# Minibinder substitutions against a Photobacterium fimbrial-type adhesion protein

The target is a fimbrial-type adhesion domain-containing protein from Photobacterium.

Target sequence: MSVNKIAFAVLLLSSNYAMAHTAEVTVNISGNIISPGCTVNDNNDETVDFETVDTGQVITGIITETVPVVIDCEMPEIIAGINIKYNPIDTLGSSNGILSTNNEELGIKLLVEGSNLAFDQNYSIDIGNEKQYIHDVTAILIYIGDGSYKDLNPGEFTSKLRITLTYY

Starting binder: GLTARPKIKQISPDQRRLAAVFTTKKGKEIPKTADFILPEDSTPKERRKKIMAVYRQLYREAKEEAK

Backbone model:
């Protein structure tokens, strides 16, 4: 086997080169891989504060605030679809878009683009090629008591709304 | 209250146009438009705050015009 004899001779020559000089260096390679996507309200909680309002004004239904719902997409051209969904947290939501509060006589009527907000349903967002989008959500204070005499108890009130963004 | 369907268009890398048609309960339409700057190096929080400030200003102007 001539190949085996050549391999043996090469090994013997290799022992004659046992004194080698080496230099070693390190190259550090690092980075950050992110998945470009969308956020709603920069993925932070928001507060809608009605401040101090008169019970008489609440009963007439004139107390409104805009709810911030801002969708921000870094690369809208790669987004195939966007859905946004609204749910109550620790409170009740009605089929006509009314969110309960800790005050049993006070509700918050929610509108999306002028129509009653549908809880737990996907709103499809057509962002096109634009990076930012506002979903027009309005909150209206309303009396929800069941008596023929409207007697809204004063005091601080709170409620919570979960906003869920899904994109693909 | 007023209802609207706001749209934000990118005019250039840092320039935006917010356009909205505010509709009263009686069906009157009040168009409003504003151009504003979102710097390319702005954070998402800074962009959100600016956008909502611009939108709320247009809402106030439309509400005043609706009187």
């Amino acid at each position: 086997m001539s190949v085996n004899k050549i391999a043996f001779a090469v090994l013997l020559l290799s022992s004659n080169y046992a004194m080698a000089h080496t230099a070693e260096v390190t190259v550090n390679i690092s980075g950050n891989i992110i998945s470009p996507g969308c956020t709603v309200n920069d993925n932070n909680d928001e507060t809608v504060d009605f401040e101090t309002v008169d019970t008489g004004q609440v009963i007439t239904g004139i107390i409104t605030e805009t709810v911030p719902v801002v969708i921000d997409c870094e690369m809208p051209e790669i987004i195939a679809g966007i859905n946004i969904k609204y749910n109550p947290i620790d409170t009740l939501g009605s089929s006509n878009g009314i969110l309960s509060t800790n005050n049993e006589e006070l509700g918050i009527k929610l509108l999306v683009e002028g129509s009653n907000l549908a809880f737990d349903q996907n709103y499809s967002i057509d962002i096109g090629n634009e990076k930012q989008y506002i979903h027009d959500v309005t909150a209206i204070l309303i009396y929800i008591g069941d008596g023929s005499y409207k007697d809204l108890n004063p005091g601080e009130f709170t409620s919570k709304l979960r906003i869920t963004l899904t994109y693909y | 209250g007023l209802t609207a369907r706001p749209k934000i268009k990118q005019i250039s890398p840092d320039q935006r146009r917010l356009a909205a048609v505010f509709t009263t309960k009686k069906g009157k339409e009040i168009p409003k438009t504003a151009d504003f700057i979102l710097p390319e190096d702005s954070t998402p929080k800074e962009r959100r705050k600016k956008i909502m400030a611009v939108y709320r200003q247009l809402y106030r102007e439309a509400k005043e015009e609706a009187k």

All structures and effects on binding here are a prediction model's presumably reasonable guesses, and none is measured.

## The first strand and the start of the helix

Round 1 makes Q10E and P44K. Binder Gln10, on the first strand, has a backbone hydrogen bond to target Glu130, while Pro44, in the helix, rests against target Asp42. If both substitutions were made, binding would probably improve, so this becomes the working design. Glu10 keeps the backbone bond. Lys44 lies among target Asp42, Asp72 and Glu74, hydrogen bonding to Thr39 and the Asp72 backbone. A positive charge in this acidic patch is the likelier cause, though neither substitution is tested alone.

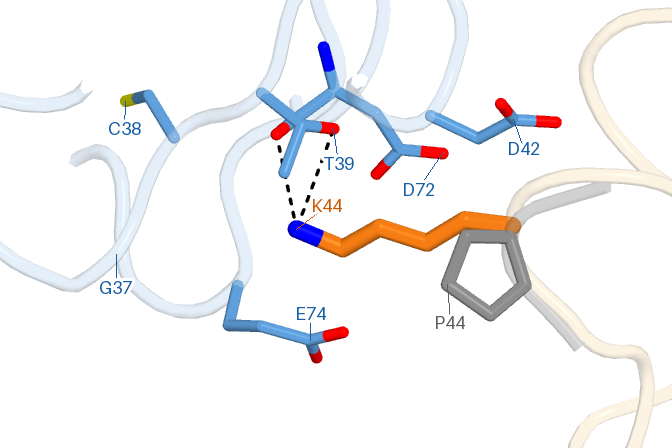
P44K beside target Thr39, Asp42, Asp72 and Glu74, with the old side chain gray, the new one orange and target residues blue. Here and below, any dashes link polar atoms that lie close in one sampled model; the text counts only contacts that most of the models share.

Round 2 combines I8T, E10Q and R48K. Binder Ile8 lies against target Gln132 and Ile134, Glu10 bonds to target Glu130, and Arg48 forms salt bridges with target Asp42 and Glu46. The variant is predicted to bind far worse than the working design. It has no reliable placement, so any reason is tentative: threonine offers less nonpolar surface, and lysine lacks arginine's broad, flat tip.

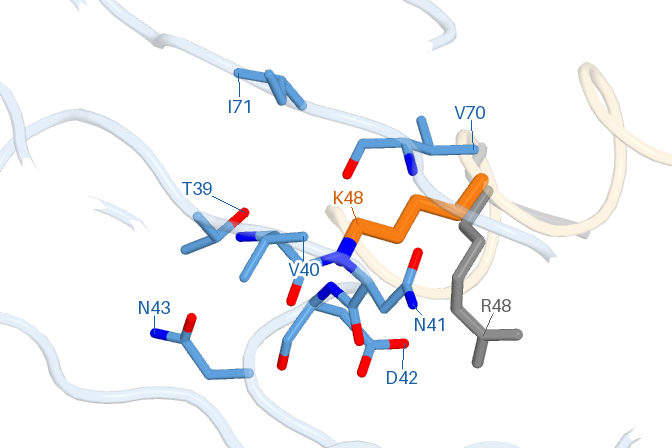
R48K laid onto the earlier pose, near target Asn41, Asp42 and Val70.

Round 3 tries A4F, K45Y and I51Q. The binder's Ala4 backbone bonds to target Asp136, Lys45 touches target Asp42, and Ile51 sits against target Val70, Gln132 and Ile134. In this variant, the modelled hold on the target is much weaker. Its contacts are uncertain, but a polar glutamine plausibly suits the largely hydrophobic patch poorly.

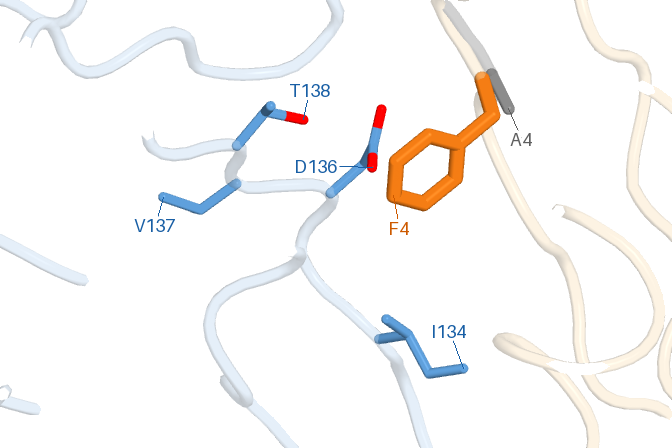
A4F laid onto the earlier pose, near target Ile134, Asp136 and Thr138.

## The arginines and their neighbors

Round 4 makes P6L, L18M and R56L. Binder Pro6 contacts target Ile134 and Asp136, Leu18 on the second strand grazes that isoleucine, and Arg56 in the helix bonds to the target's Thr66 backbone. Checked in silico, this looks like a large downgrade. No dependable binding mode emerges. Leucine's inability to replace the arginine's hydrogen bond may contribute.

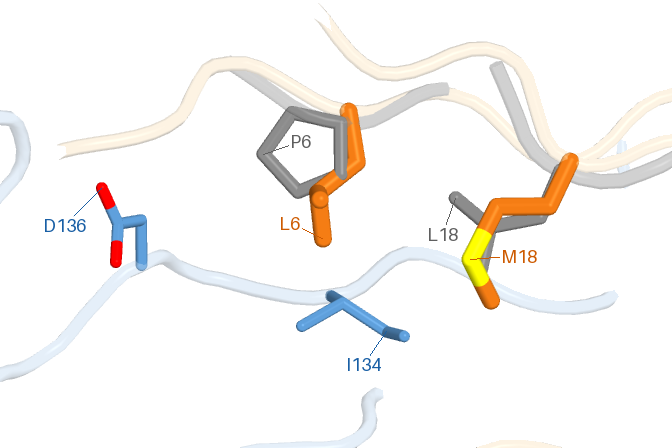
P6L and L18M beside target Ile134 and Asp136.

Round 5 pairs R5I with R56S. Binder Arg5 forms a salt bridge with target Glu113, and Arg56 reaches the target's Thr66 backbone. With these substitutions, binding would probably be severely compromised. The complex is too uncertain to read, but removing two positive charges may reduce attraction to this acidic target.

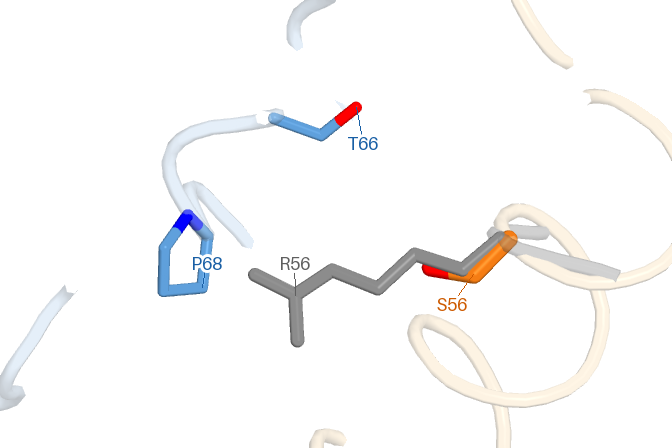
R56S laid onto the earlier pose, near target Thr66 and Pro68.

Round 6 tests E10D, K44L and M52N. Binder Glu10 bonds to target Glu130, Lys44 occupies the acidic patch, and Met52 covers target Pro68 and Val70. The variant is expected to bind much worse. It finds no convincing position, perhaps because leucine brings no charge to the acids and asparagine puts a polar group on a nonpolar surface.

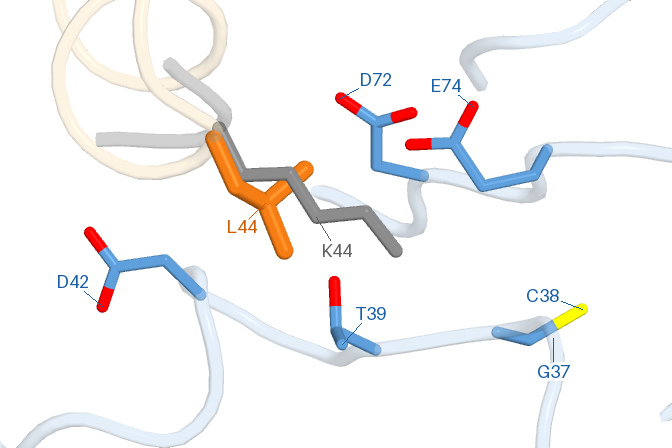
K44L laid onto the earlier pose, near target Asp42, Asp72 and Glu74.

Round 7 introduces T3A, K25P and R48Y. Binder Thr3 touches target Glu113 and Gly114, and loop residue Lys25 has no consistent partner. Binder Arg48 lies on target Asn41 and Val70 while pairing with Asp42 and Glu46. In this variant the predicted hold is stronger, and all three substitutions enter the working design.

Tyr48 contacts the same four target residues and hydrogen bonds to Glu46. Ala3 makes only faint contact, and Pro25 nothing steady. Elsewhere, binder Lys49 gains a salt bridge to target Glu46, and Tyr59 meets target Thr138. Position 48 apparently needs no charge, and a flat side chain that donates a hydrogen bond may be enough.

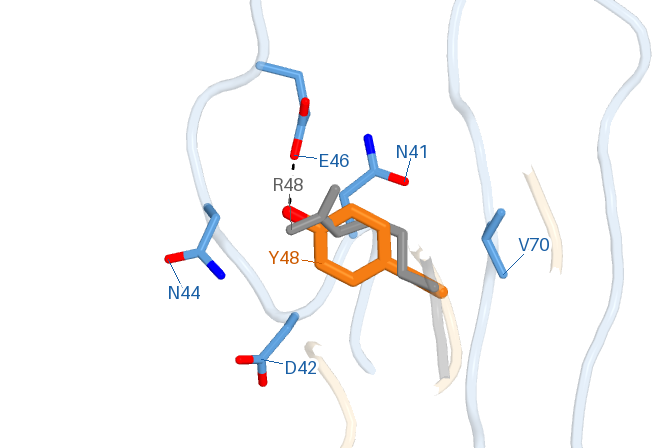
R48Y beside target Asn41, Asp42, Glu46 and Val70.

## The helix face and the adjoining strand

Round 8 makes A4G, K49R and I51E. Binder Ala4 bonds to target Asp136, Lys49 pairs with target Glu46, and Ile51 covers target Val70, Gln132 and Ile134. Checked computationally, the set looks like a major downgrade. No trustworthy pose results. Burying a charge at position 51 could be costly, echoing the polar glutamine of round 3, and glycine may loosen the strand.

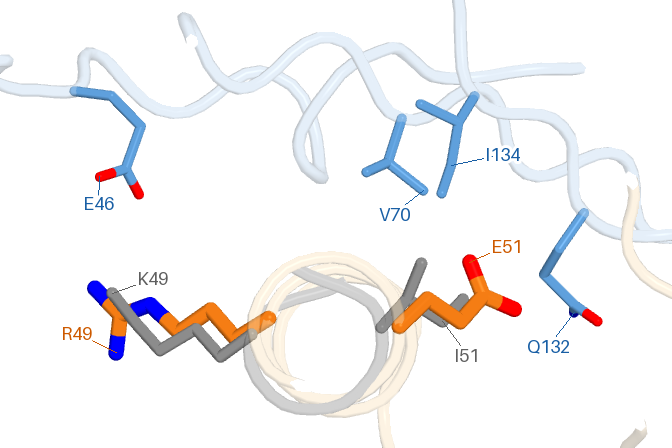
I51E and K49R laid onto the earlier pose, near target Glu46, Val70 and Ile134.

Round 9 combines A3L, R5H and K44H. Binder Ala3 skims target Glu113, Gly114 and Asp136, Arg5 pairs with that glutamate, and Lys44 contacts target Thr39, Asp42 and Asp72. If these changes were made, binding would probably suffer greatly. Leu3 reaches target Thr64 and Thr138, His5 bonds to target Asp136, and His44 bonds to target Thr39, Asp72 and Glu74. However, the binder's Ala4 backbone bond and Lys49 salt bridge disappear. Mostly neutral histidines may be poor replacements for positive charges, even when they hydrogen bond.

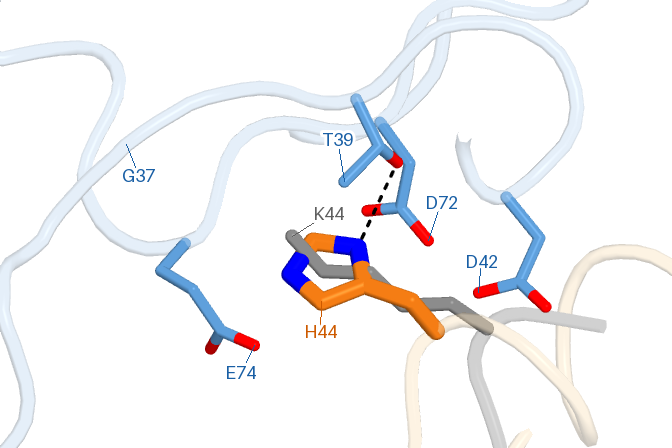
K44H beside target Thr39, Asp72 and Glu74.

Round 10 tries P6I, S12G and M52K. Binder Pro6 touches target Ile134, Ser12 has no regular contact, and Met52 lies over target Pro68 and Val70. The variant is computed to bind far worse. Ile6 contacts target Ile134 and Asp136, while Lys52 trades target Val70 for a salt bridge to Glu46. Binder Arg5 also leaves target Glu113. Lost hydrophobic cover at position 52, or a strand loosened by glycine, may outweigh the new bridge.

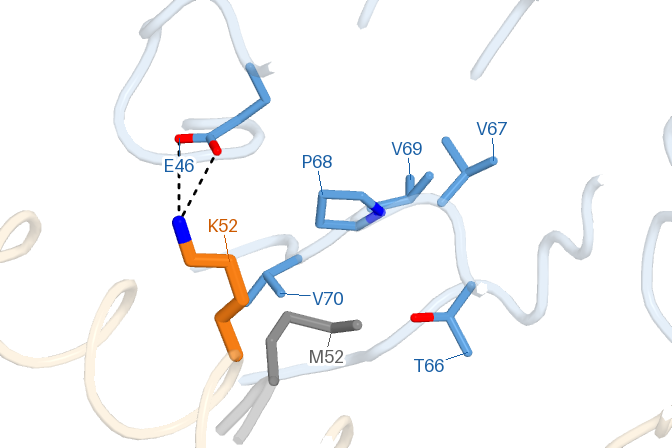
M52K beside target Glu46, Pro68 and Val70.

Round 11 makes E10I, Y48L and Y55R. Binder Glu10 bonds through the backbone to the like-charged target Glu130, and Tyr48 bonds to target Glu46. Binder Tyr55 rests on target Ile134 and bonds to Asp136. Here the predicted hold is much weaker. The binder cannot be placed with confidence, possibly because both aromatic rings and their hydrogen bonds are gone.

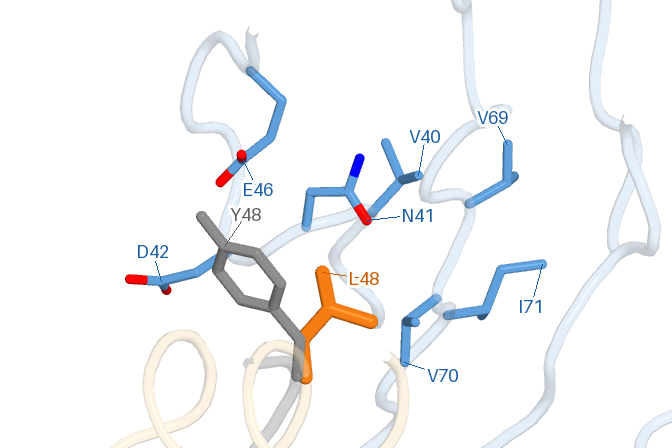
Y48L laid onto the earlier pose, near target Asn41, Glu46 and Val70.

## The polar edges

Round 12 pairs A3K with R56H. Binder Ala3 lightly brushes target Glu113, Gly114 and Asp136, and Arg56 hydrogen bonds to target Thr66. Checked in silico, the pair looks like a steep downgrade. Lys3 touches target Gly114 without finding a salt bridge, and His56 hardly reaches the threonine. Losing arginine's length and charge is a plausible cause.

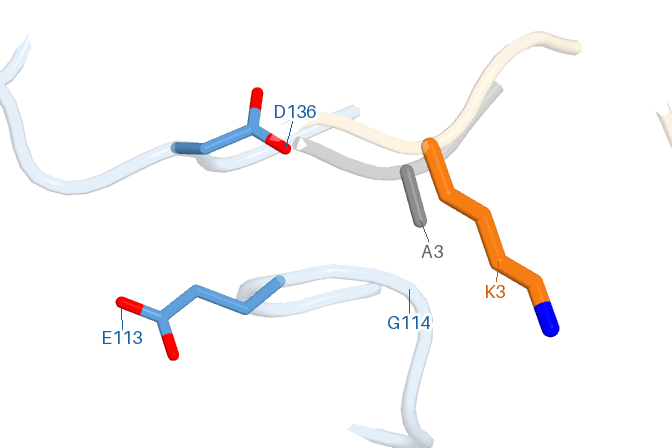
A3K beside target Glu113, Gly114 and Asp136.

Round 13 tests I8M and E10A. Binder Ile8 sits against target Gln132 and Ile134, and Glu10 has its backbone bond to target Glu130. If both were replaced this way, binding would probably be much poorer. The new residues keep those contacts, so the local picture does not explain the drop. Farther off, bonds rearrange: binder Lys44 and Tyr59 gain hydrogen bonds, while Lys49 loses its salt bridge and Arg56 its bond to the target backbone.

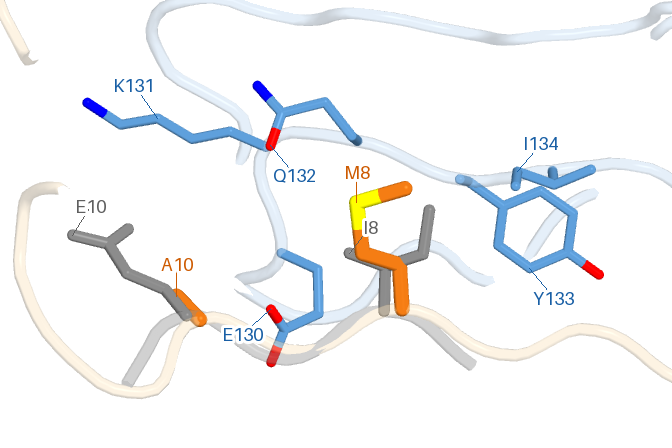
I8M and E10A beside target Glu130, Gln132 and Ile134.

Round 14 combines R16D, L38H and R56M. Binder Arg16, on the second strand, hydrogen bonds to target Gln132, which the binder's loop residue Leu38 just reaches. Arg56 bonds to target Thr66. The variant is predicted to bind far worse. Its placement is unresolved, but losing two arginines and adding an acid probably works against a negatively charged surface.

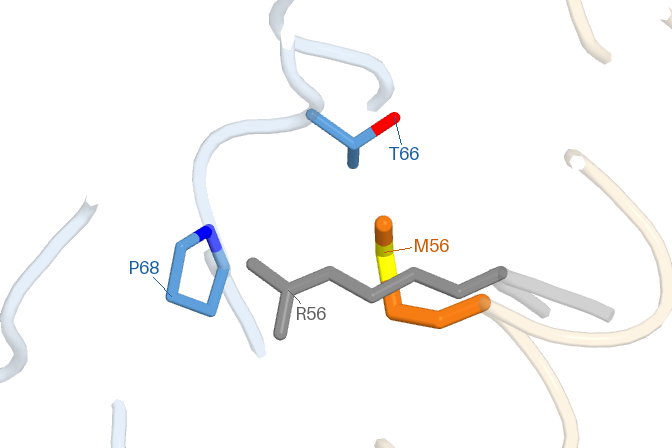
R56M beside target Thr66 and Pro68.

## The N-terminal strand

Round 15 makes G1M, P6F and R47S. Binder Gly1 grazes target Ile140, Pro6 meets target Ile134, and Arg47 in the helix forms salt bridges with target Asp72 and Glu74. In this variant, the expected hold is much weaker. No clear pose is found. Serine cannot keep those bridges, and phenylalanine may be too bulky.

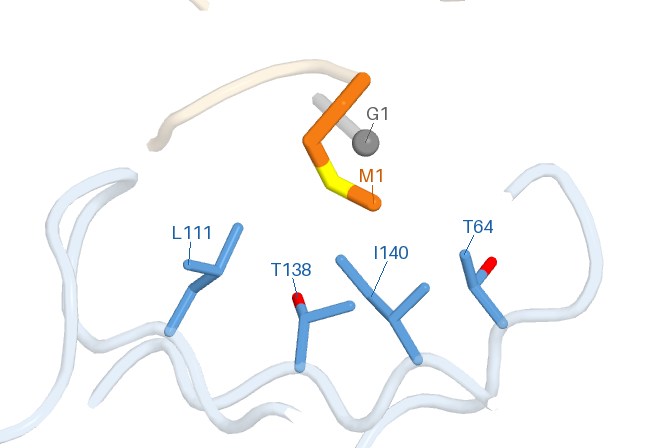
G1M beside target Thr64, Thr138 and Ile140.

Round 16 tries A3K, P6M and Y59R. Binder Ala3 lies loosely by target Gly114, Pro6 touches target Ile134, and Tyr59 in the helix leans on target Thr66 and Thr138. Checked computationally, this looks like a large downgrade. Lys3 meets target Gly114 and Met6 adds target Asp136, but Arg59 scarcely contacts the threonines and Arg5 loses target Glu113. These losses may together explain the result.

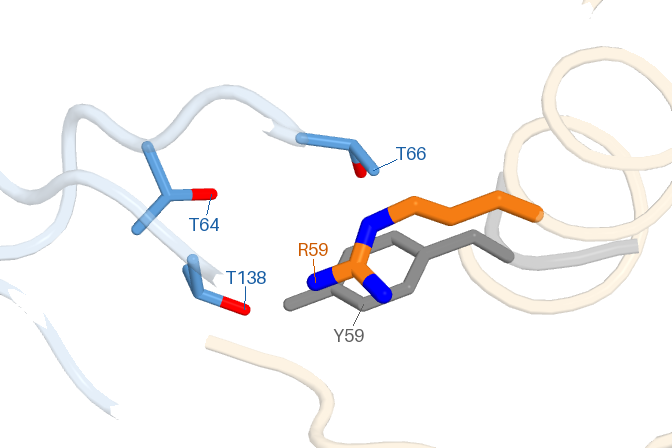
Y59R beside target Thr64, Thr66 and Thr138.

Round 17 combines P6I, I8M and L58M. Binder Pro6 and Ile8 both touch target Ile134, Ile8 also meets target Gln132, and Leu58 in the helix has no lasting contact. If these substitutions were made, binding would probably improve, and the variant becomes the working design.

The pose shifts. Ile6 fits against target Pro68, Ile134 and Asp136, taking over the backbone bond to Asp136 from binder Ala4. Ala4 now bonds to target Thr66, and binder Gly1 and Ala3 to target Thr64. Met8 keeps the old partners and Met58 gains none. The added backbone bonds plausibly outweigh Arg5's lost salt bridge to target Glu113. P6I and I8M each appear in a much poorer variant (rounds 10 and 13), so their companions evidently matter.

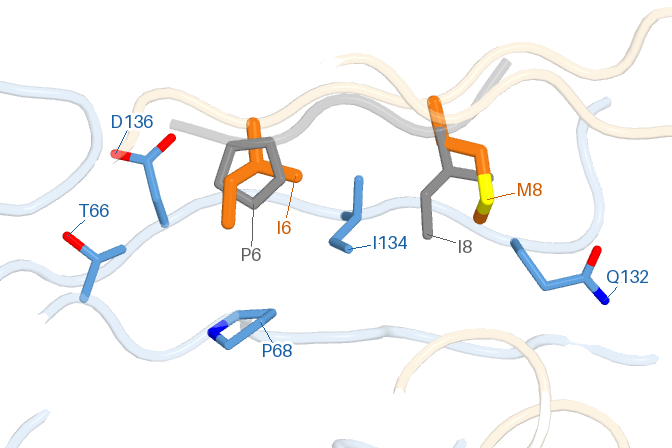
P6I and I8M near target Pro68, Gln132, Ile134 and Asp136, with the old binder laid onto the new pose.

## The interface as a whole

The round 17 design is the best overall and is predicted to bind far better than the start. It carries T3A, P6I, I8M, Q10E, K25P, P44K, R48Y and L58M.

Final binder: GLAARIKMKEISPDQRRLAAVFTTPKGKEIPKTADFILPEDSTKKERYKKIMAVYRQMYREAKEEAK

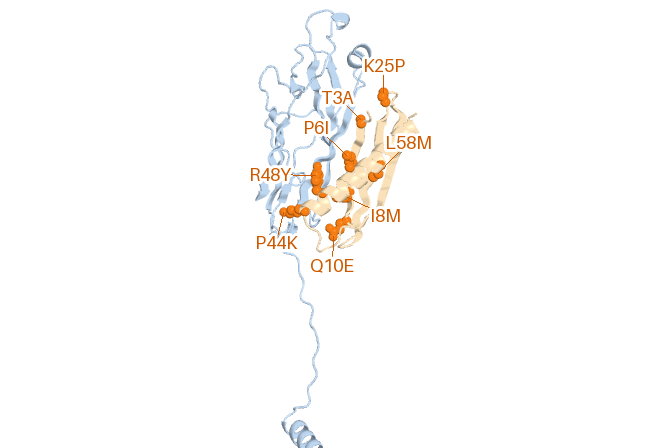
The final complex, with the target pale blue, the binder pale orange and side chains that differ from the start as orange spheres.

The predictions favor a binder strand whose backbone bonds to target Thr64, Thr66, Glu130 and Asp136, with a small residue at binder position 3. They favor nonpolar side chains at binder positions 6, 8, 18, 51 and 52, covering target Pro68, Val70 and Ile134. Around that center, binder Lys44 and Arg47 face target Asp72 and Glu74, Arg5 pairs with target Asp136, and Arg56 pairs with target Glu46. Tyrosines at binder positions 48, 55 and 59 supply packing or hydrogen bonds.

The predictions disfavor removing those positive charges, replacing the tyrosines with leucine or arginine, and placing polar or charged residues at binder positions 51 and 52. Because every round changes several residues, each of these preferences remains an inference.